# Nanobody variants against ribonuclease E inhibitor RraB

Target, RraB from the Terrabacteria group: MSWLSKVLGGSKKQPSQQAAKGSLDQATLGQLARAGADLGKATDVVNYLYLPDEALAQEAGLELRSAGFAVQVRPAAKGPTWLARANKDMIPTAANIQQMREQFEGLASRLGGEYDGWEAAITR

Starting nanobody, numbered sequentially along the chain: DVQLVESGGGLVQPGGSLRLSCAASGFTISSYTMGWFRQAPGKEREFIGGIVLYSDSTYYAVSVKGRFTISRDNSKNTLYLQMNSLRPEDTAVYYCAATKLFRTESPWGYDYWGQGTLVTVSS

The two are predicted to dock like this:
């Protein structure tokens, strides 16, 4: 962890960081519910994964497509990185979101990218 | 048959105000998160602010907070951007956009886009 954090520009993963990310996901689910979402129904969930170049973003896309995501690979809106935008319909339970986050964070770590989180459509 | 049409752009002096409109057809504007973006010549498209679907909750980029206000009129199916205290740096083509996502600042989160309206802030 430590030398990879240095190489990647200081992004650190600490034990409390997973608990903090779980709190952020719970807050997002709460906001969706307050906005009228039925969290027991499948909805479109979109993930933003940034990779250092197009080839790595395409590699991430292949893995994510095989896991059932639709993937669009594009240059990032800012800067030199490339976006793998991956979405699918899923029931947004806390457990499903946690599993999804682990998948994206693991892929980011392996390919030298950054997972920028998720957004979801409202399904009532 | 979804369409977004921006209007109200034009030439305005620094310190002035301008209100942009975005007329929507083919969907009910209140069932979408609506956003405003702008693109200055030679620059990337920049998020300005949005209004969340099924609510009047708005959110803004730091660069325009306090100067710009987003609203909508559901009876006219129209989104508005009120721009006050305009500066030369606000010169850009302004776009409205729509998404079913709860809220997003990424242009890649928006599915429908208008053609844009030019705002020029110049002496």
């Amino acid at each position: 962890m430590s030398w990879l954090s240095k190489v990647l520009g200081g992004s650190k993963k600490q034990p409390s960081q997973q608990a903090a990310k779980g709190s952020l996901d719970q807050a997002t689910l709460g906001q969706l519910a307050r906005a009228g979402a039925d969290l027991g129904k499948a909805t479109d969930v979109v993930n933003y994964l940034y990779l250092p170049d197009e080839a790595l973003a395409q590699e991430a896309g292949l893995e994510l497509r095989s896991a059932g995501f639709a993937v669009q690979v594009r240059p990032a809106a800012k800067g030199p990185t490339w976006l793998a935008r991956a979405n699918k319909d899923m029931i947004p339970t806390a457990a499903n979101i946690q599993q999804m986050r682990e998948q994206f964070e693991g892929l980011a770590s392996r390919l030298g990218g950054e997972y920028d989180g998720w957004e979801a459509a409202i399904t009532r | 048959d979804v369409q977004l049409v921006e209007s109200g752009g034009g030439l305005v002096q620094p310190g002035g105000s301008l209100r942009l409109s975005c007329a929507a057809s083919g969907f009910t504007i209140s069932s979408y998160t609506m956003g405003w973006f702008r693109q200055a010549p030679g620059k990337e498209r920049e998020f300005i602010g949005g209004i969340v679907l099924y609510s009047d909750s708005t959110y803004y980029a730091v660069s325009v907070k306090g100067r710009f206000t987003i609203s909508r009129d559901n009876s006219k199916n129209t989104l508005y951007l009120q721009m006050n205290s305009l500066r030369p740096e606000d010169t850009a083509v302004y776009y409205c956009a729509a998404t079913k996502l709860f809220r997003t600042e990424s242009p890649w989160g928006y599915d429908y886009w208008g053609q844009g309206t030019l705002v020029t802030v110049s002496s």

Every structure and outcome here reflects a computed view of the interface, not a laboratory measurement.

## 1. L101S+W108E

What happens to predicted binding in the L101S+W108E design? It likely goes far down, so the starting nanobody remains the template.

In the template's CDR3 loop, Leu101 rests against target Val46, Glu119 and Ala120, while Trp108 lies against target Arg74 and Leu83. The new design cannot be placed reliably on RraB. Losing hydrophobic surface is a plausible cause, though neither replacement can be blamed alone.

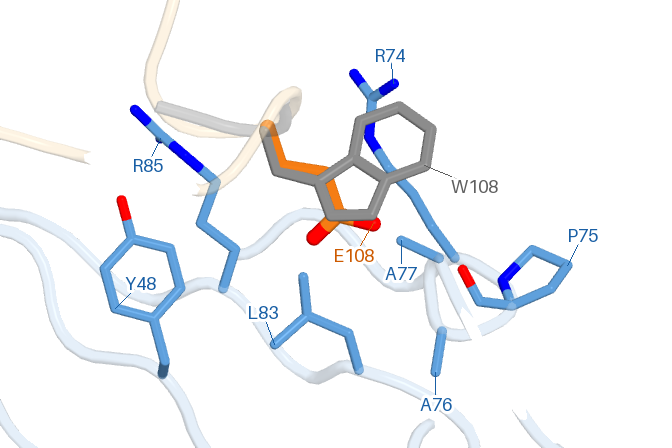
W108E laid onto the template's pose near target Arg74, Leu83 and Arg85, with the old side chain gray, the new one orange and target residues blue. Each close-up shows one of several predicted models, with close polar atoms joined by dashes; the discussion ignores those that don't recur across predictions.

## 2. L53M+F102T

What is the predicted effect of L53M+F102T on binding? Negative, and strongly so. The template stays.

Binder Leu53, in CDR2, touches target Ile122. Binder Phe102 nestles between Ile122 and the target's helical Gln31, Leu32 and Ala35, and its backbone hydrogen-bonds to that of Ala120. No dependable pose emerges after the replacements. Threonine may be too small for this patch, but Met53 could also contribute.

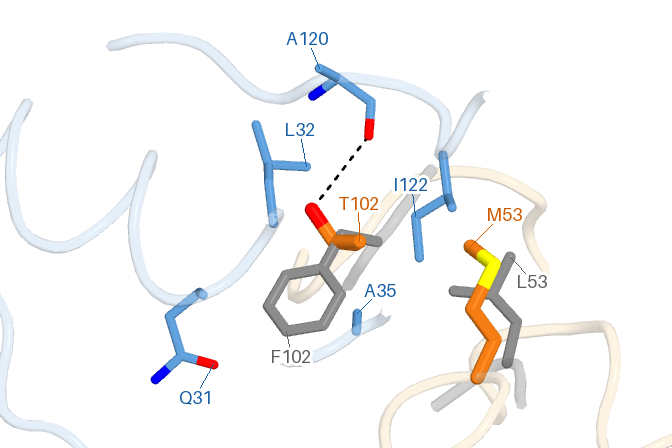
L53M+F102T with target Gln31, Leu32, Ala35 and Ile122.

## 3. E105H+S106F

True or false: compared with the template, E105H+S106F changes predicted binding very little. False; it deteriorates sharply, and neither replacement is kept.

Binder Glu105 only grazes target Glu119, while binder Ser106 sits against target Tyr48. The design has no reliable pose, so its contacts cannot explain the result. A rigid, nonpolar ring may fit poorly at 106, although the histidine's effect cannot be separated out.

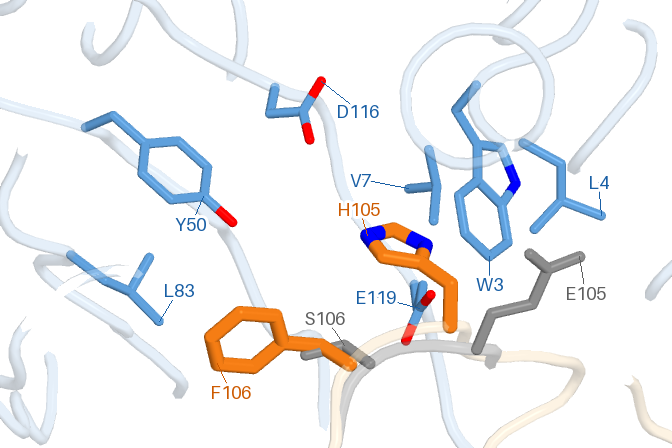
E105H+S106F with target Tyr50, Asp116 and Glu119.

## 4. S106N

In predicted binding, is S106N an improvement or a regression? A large improvement, and this design becomes the template.

Binder Asn106 keeps serine's contact with target Tyr48 and adds a hydrogen bond to Tyr50. The longer amide side chain probably reaches a polar partner that serine cannot. Meanwhile, the binder's framework Glu44 shifts its hydrogen bond from the backbone of target Lys78 to that of Gly79.

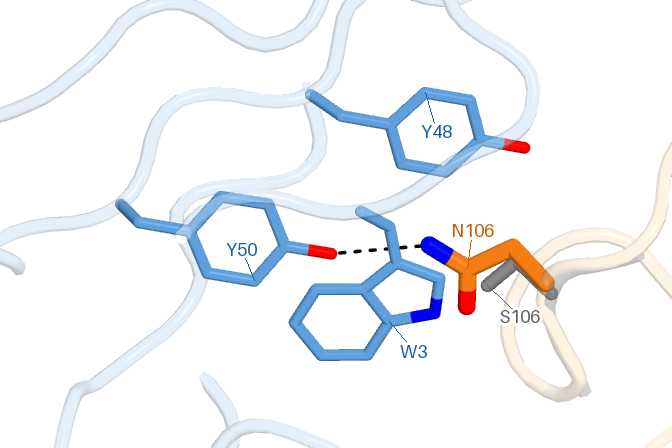
S106N with target Trp3, Tyr48 and Tyr50.

## 5. N106R+W108Y

Judge the N106R+W108Y design: does modelled binding drop? No, it climbs, and both replacements enter the template.

Binder Arg106 still leans on target Tyr48. It gives up the Tyr50 hydrogen bond but forms salt bridges with Asp116 and Glu119 and a hydrogen bond to the Asp116 backbone. Binder Tyr108 retains tryptophan's contacts with target Arg74, Pro75, Leu83 and Arg85, and adds Ala77. Matching a positive charge to acidic residues is an appealing explanation, but either replacement could carry the gain.

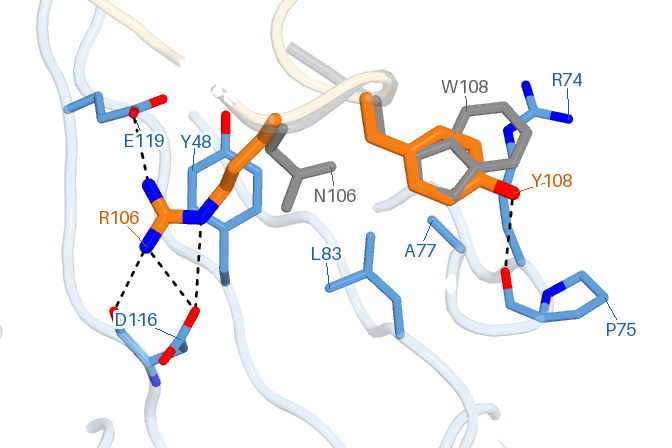
N106R+W108Y with target Tyr48, Arg74, Ala77, Asp116 and Glu119.

## 6. F102S

Does F102S damage predicted binding? It does; binding is expected to suffer, so the template keeps Phe102.

Binder Ser102 preserves the backbone pairing with target Ala120, adds a side-chain hydrogen bond to that backbone and still touches Ile122. Binder Thr104 also settles against target Glu119. However, contact with the target's Gln31, Leu32 and Ala35 disappears, and the additions apparently cannot make up for leaving that helix uncovered.

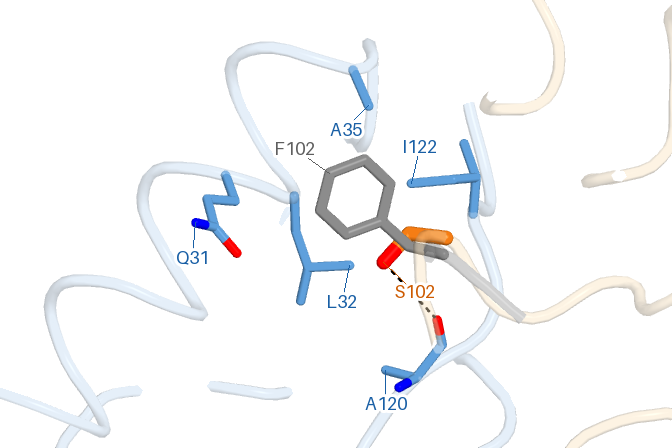
F102S with target Gln31, Leu32, Ala35 and Ala120.

## 7. F102V

What happens to computed binding with F102V? It likely goes down, and the template is unchanged.

Binder Val102 maintains the backbone bond to target Ala120 and touches Leu32, Ala35 and Ile122, but falls short of Gln31. Hydrophobic character alone seems insufficient: the site probably rewards the reach and broad face of a ring.

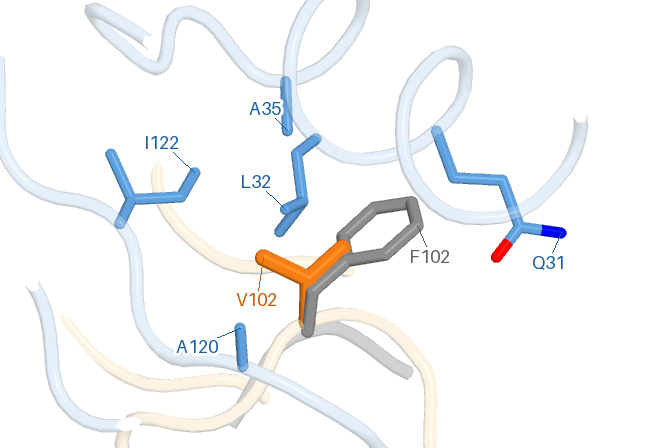
F102V with target Gln31, Leu32, Ala35 and Ile122.

## 8. T104S+P107V

What is the expected effect of T104S+P107V on binding? Positive. Both replacements join the template.

Binder Ser104 hydrogen-bonds to target Glu119 as threonine does, and binder Val107 takes over proline's contact with target Ala77. These unchanged contacts do not explain the gain. Removing proline's constraint might let the loop settle more comfortably, but neither replacement is tested alone.

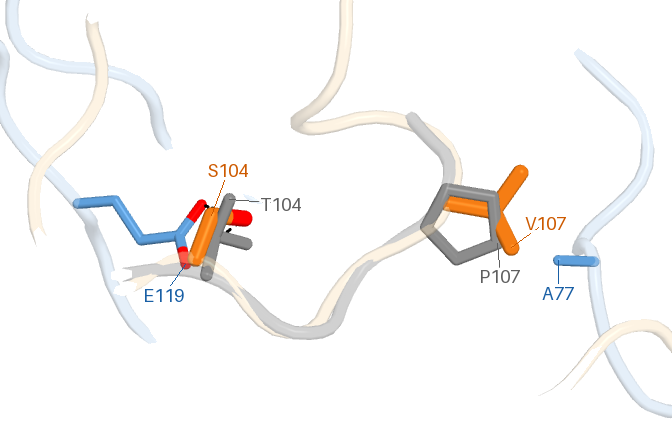
T104S+P107V with target Ala77 and Glu119.

## 9. Y54F

True or false: compared with the template, Y54F changes predicted binding very little. True, and the template retains Tyr54.

This CDR2 tyrosine lies against target Arg124. Phenylalanine does the same and also touches Ile122, with no evident benefit. The tyrosine hydroxyl therefore appears dispensable.

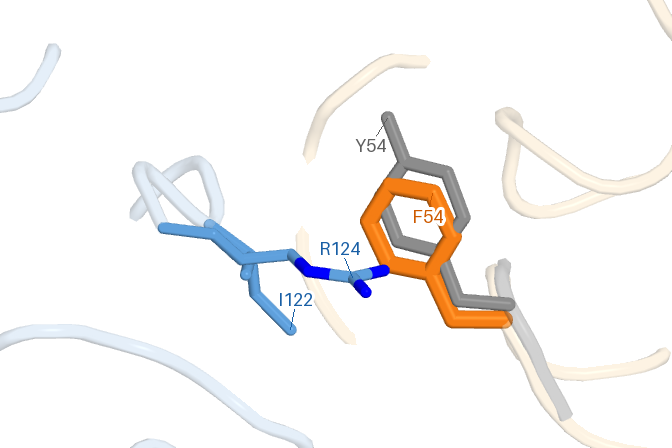
Y54F with target Ile122 and Arg124.

## 10. Y54N+F102P

In modelled binding, is Y54N+F102P an improvement or a regression? A regression, so the template stands.

Binder Asn54 loses target Arg124 and finds no lasting partner. Binder Pro102 touches only target Ile122, giving up the helix and the backbone bond to Ala120, perhaps because proline has no amide hydrogen to donate. Binder Leu53 also parts from Ile122. Any of these losses could contribute.

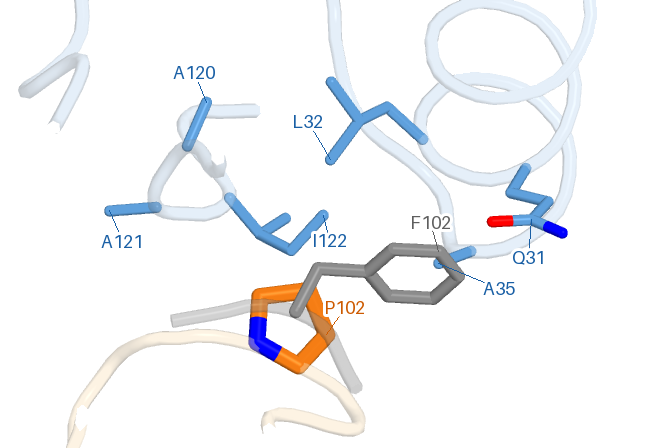
F102P with target Leu32, Ala35, Ala120 and Ile122.

## 11. Y108F

Judge the Y108F design: does predicted binding drop? No, it holds steady, and Tyr108 stays in the template.

Like tyrosine, binder Phe108 fits against target Arg74, Ala76, Ala77 and Leu83, with its backbone hydrogen-bonded to Arg85. Only the hydrogen bond to the Pro75 backbone goes, suggesting that the ring matters more than its hydroxyl.

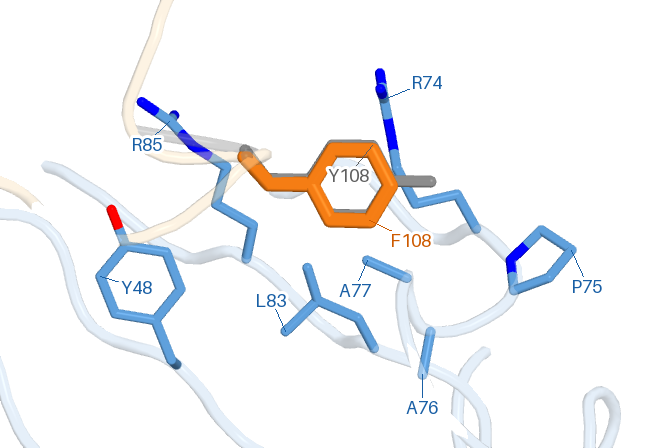
Y108F with target Arg74, Pro75, Leu83 and Arg85.

## 12. L101I

Does L101I damage computed binding? It does, severely, and the template keeps Leu101.

The binder's leucine fits among target Val46, Glu119, Ala120 and Ala121, whereas the isoleucine design yields no trustworthy pose. The two residues are equal in size and similarly hydrophobic, but isoleucine branches closer to the backbone. This site therefore seems sensitive to shape.

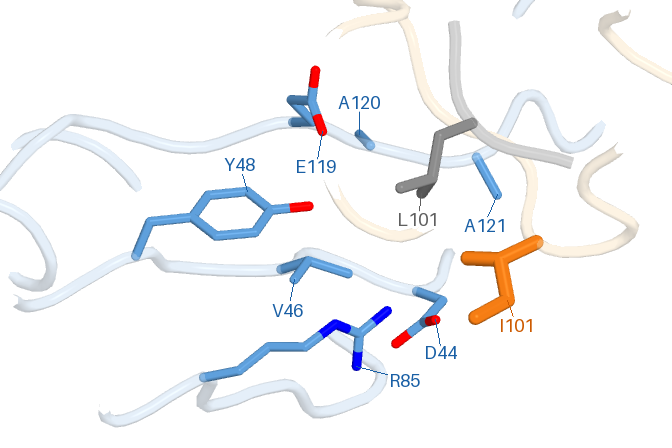
L101I laid onto the template's pose near target Val46, Glu119, Ala120 and Ala121.

## 13. V107F+Y108M

What happens to predicted binding with V107F+Y108M? It likely goes down, and neither replacement is carried forward.

Binder Phe107 loses valine's contact with target Ala77 and gains no stable alternative. Binder Met108 holds on to target Arg74, Leu83 and Arg85 but loses Pro75, Ala76 and Ala77. Both positions thus let go of the same target loop, which may explain their joint result.

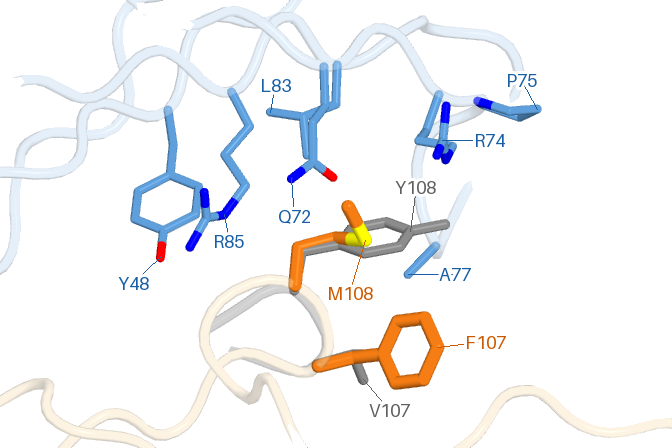
V107F+Y108M with target Arg74, Pro75, Ala77 and Leu83.

## 14. F102W

What is the modelled effect of F102W on binding? Neutral. Phe102 remains in the template.

Binder Trp102 reproduces phenylalanine's contacts with target Gln31, Leu32, Ala35 and Ile122, along with the backbone bond to Ala120. There appears to be room for a larger aromatic group, but it finds no new partner.

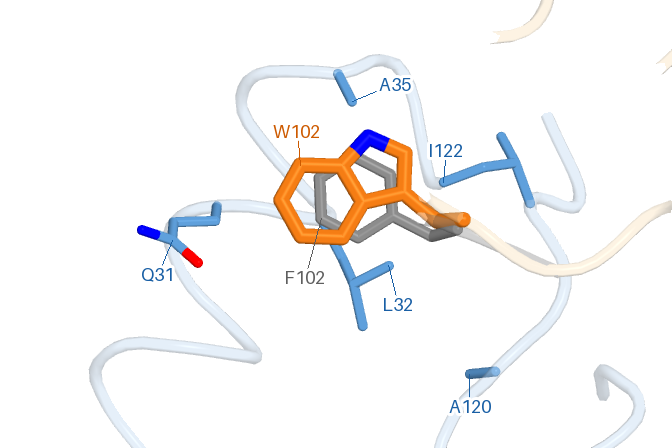
F102W with target Gln31, Leu32, Ala35 and Ile122.

## 15. R103K+Y108G

True or false: compared with the template, R103K+Y108G changes predicted binding very little. False; it deteriorates, and the template stays.

Binder residue 103 only brushes target Glu119, whether arginine or lysine. Binder Gly108 makes backbone hydrogen bonds to target Arg74 and Arg85, but tyrosine's packing and its bond to Pro75 vanish. A new salt bridge from binder Asp111 to target Arg85 apparently does not compensate. The missing ring is the likelier cause, though it is not isolated here.

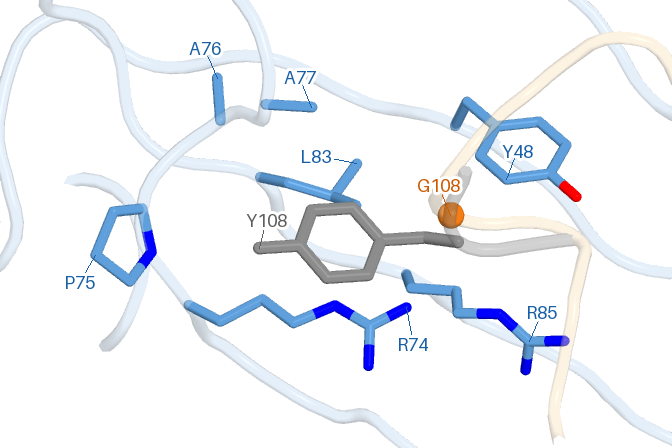
Y108G with target Arg74, Ala77, Leu83 and Arg85.

## What RraB wants from a binder

The best design overall is design 8, which carries T104S+S106R+P107V+W108Y relative to the starting nanobody and is predicted to bind far better.

Its sequence: DVQLVESGGGLVQPGGSLRLSCAASGFTISSYTMGWFRQAPGKEREFIGGIVLYSDSTYYAVSVKGRFTISRDNSKNTLYLQMNSLRPEDTAVYYCAATKLFRSERVYGYDYWGQGTLVTVSS

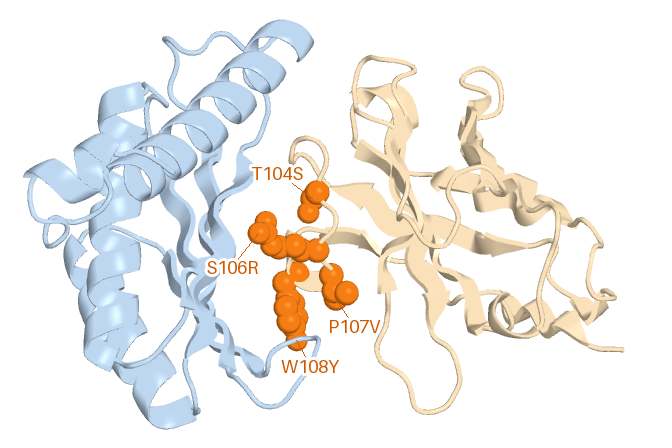
The whole final complex, with the target pale blue, the binder pale orange and side chains that differ from the start as orange spheres.

The predictions favor an interface carried by CDR3, especially binder positions 101, 102, 106 and 108. At 101 they favor leucine, fitted against target Val46 and its neighbors. At 102 they favor phenylalanine or tryptophan, spanning the target's helix and Ile122 while the backbone pairs with Ala120.

At 106 they favor a polar side chain with reach. Asparagine helps on its own, and arginine, which pairs with target Asp116 and Glu119, does better still when introduced with Tyr108. At 108, tyrosine and phenylalanine serve about equally against target Arg74, Leu83 and the loop between them. Binder Ser104 and Val107 are favored as a pair, and position 54 accepts tyrosine or phenylalanine.

The predictions argue against isoleucine at 101 and small side chains at 102. With less certainty, because these appear only alongside other replacements, they also disfavor serine at 101, proline at 102, phenylalanine at 106 or 107, and nonaromatic residues at 108.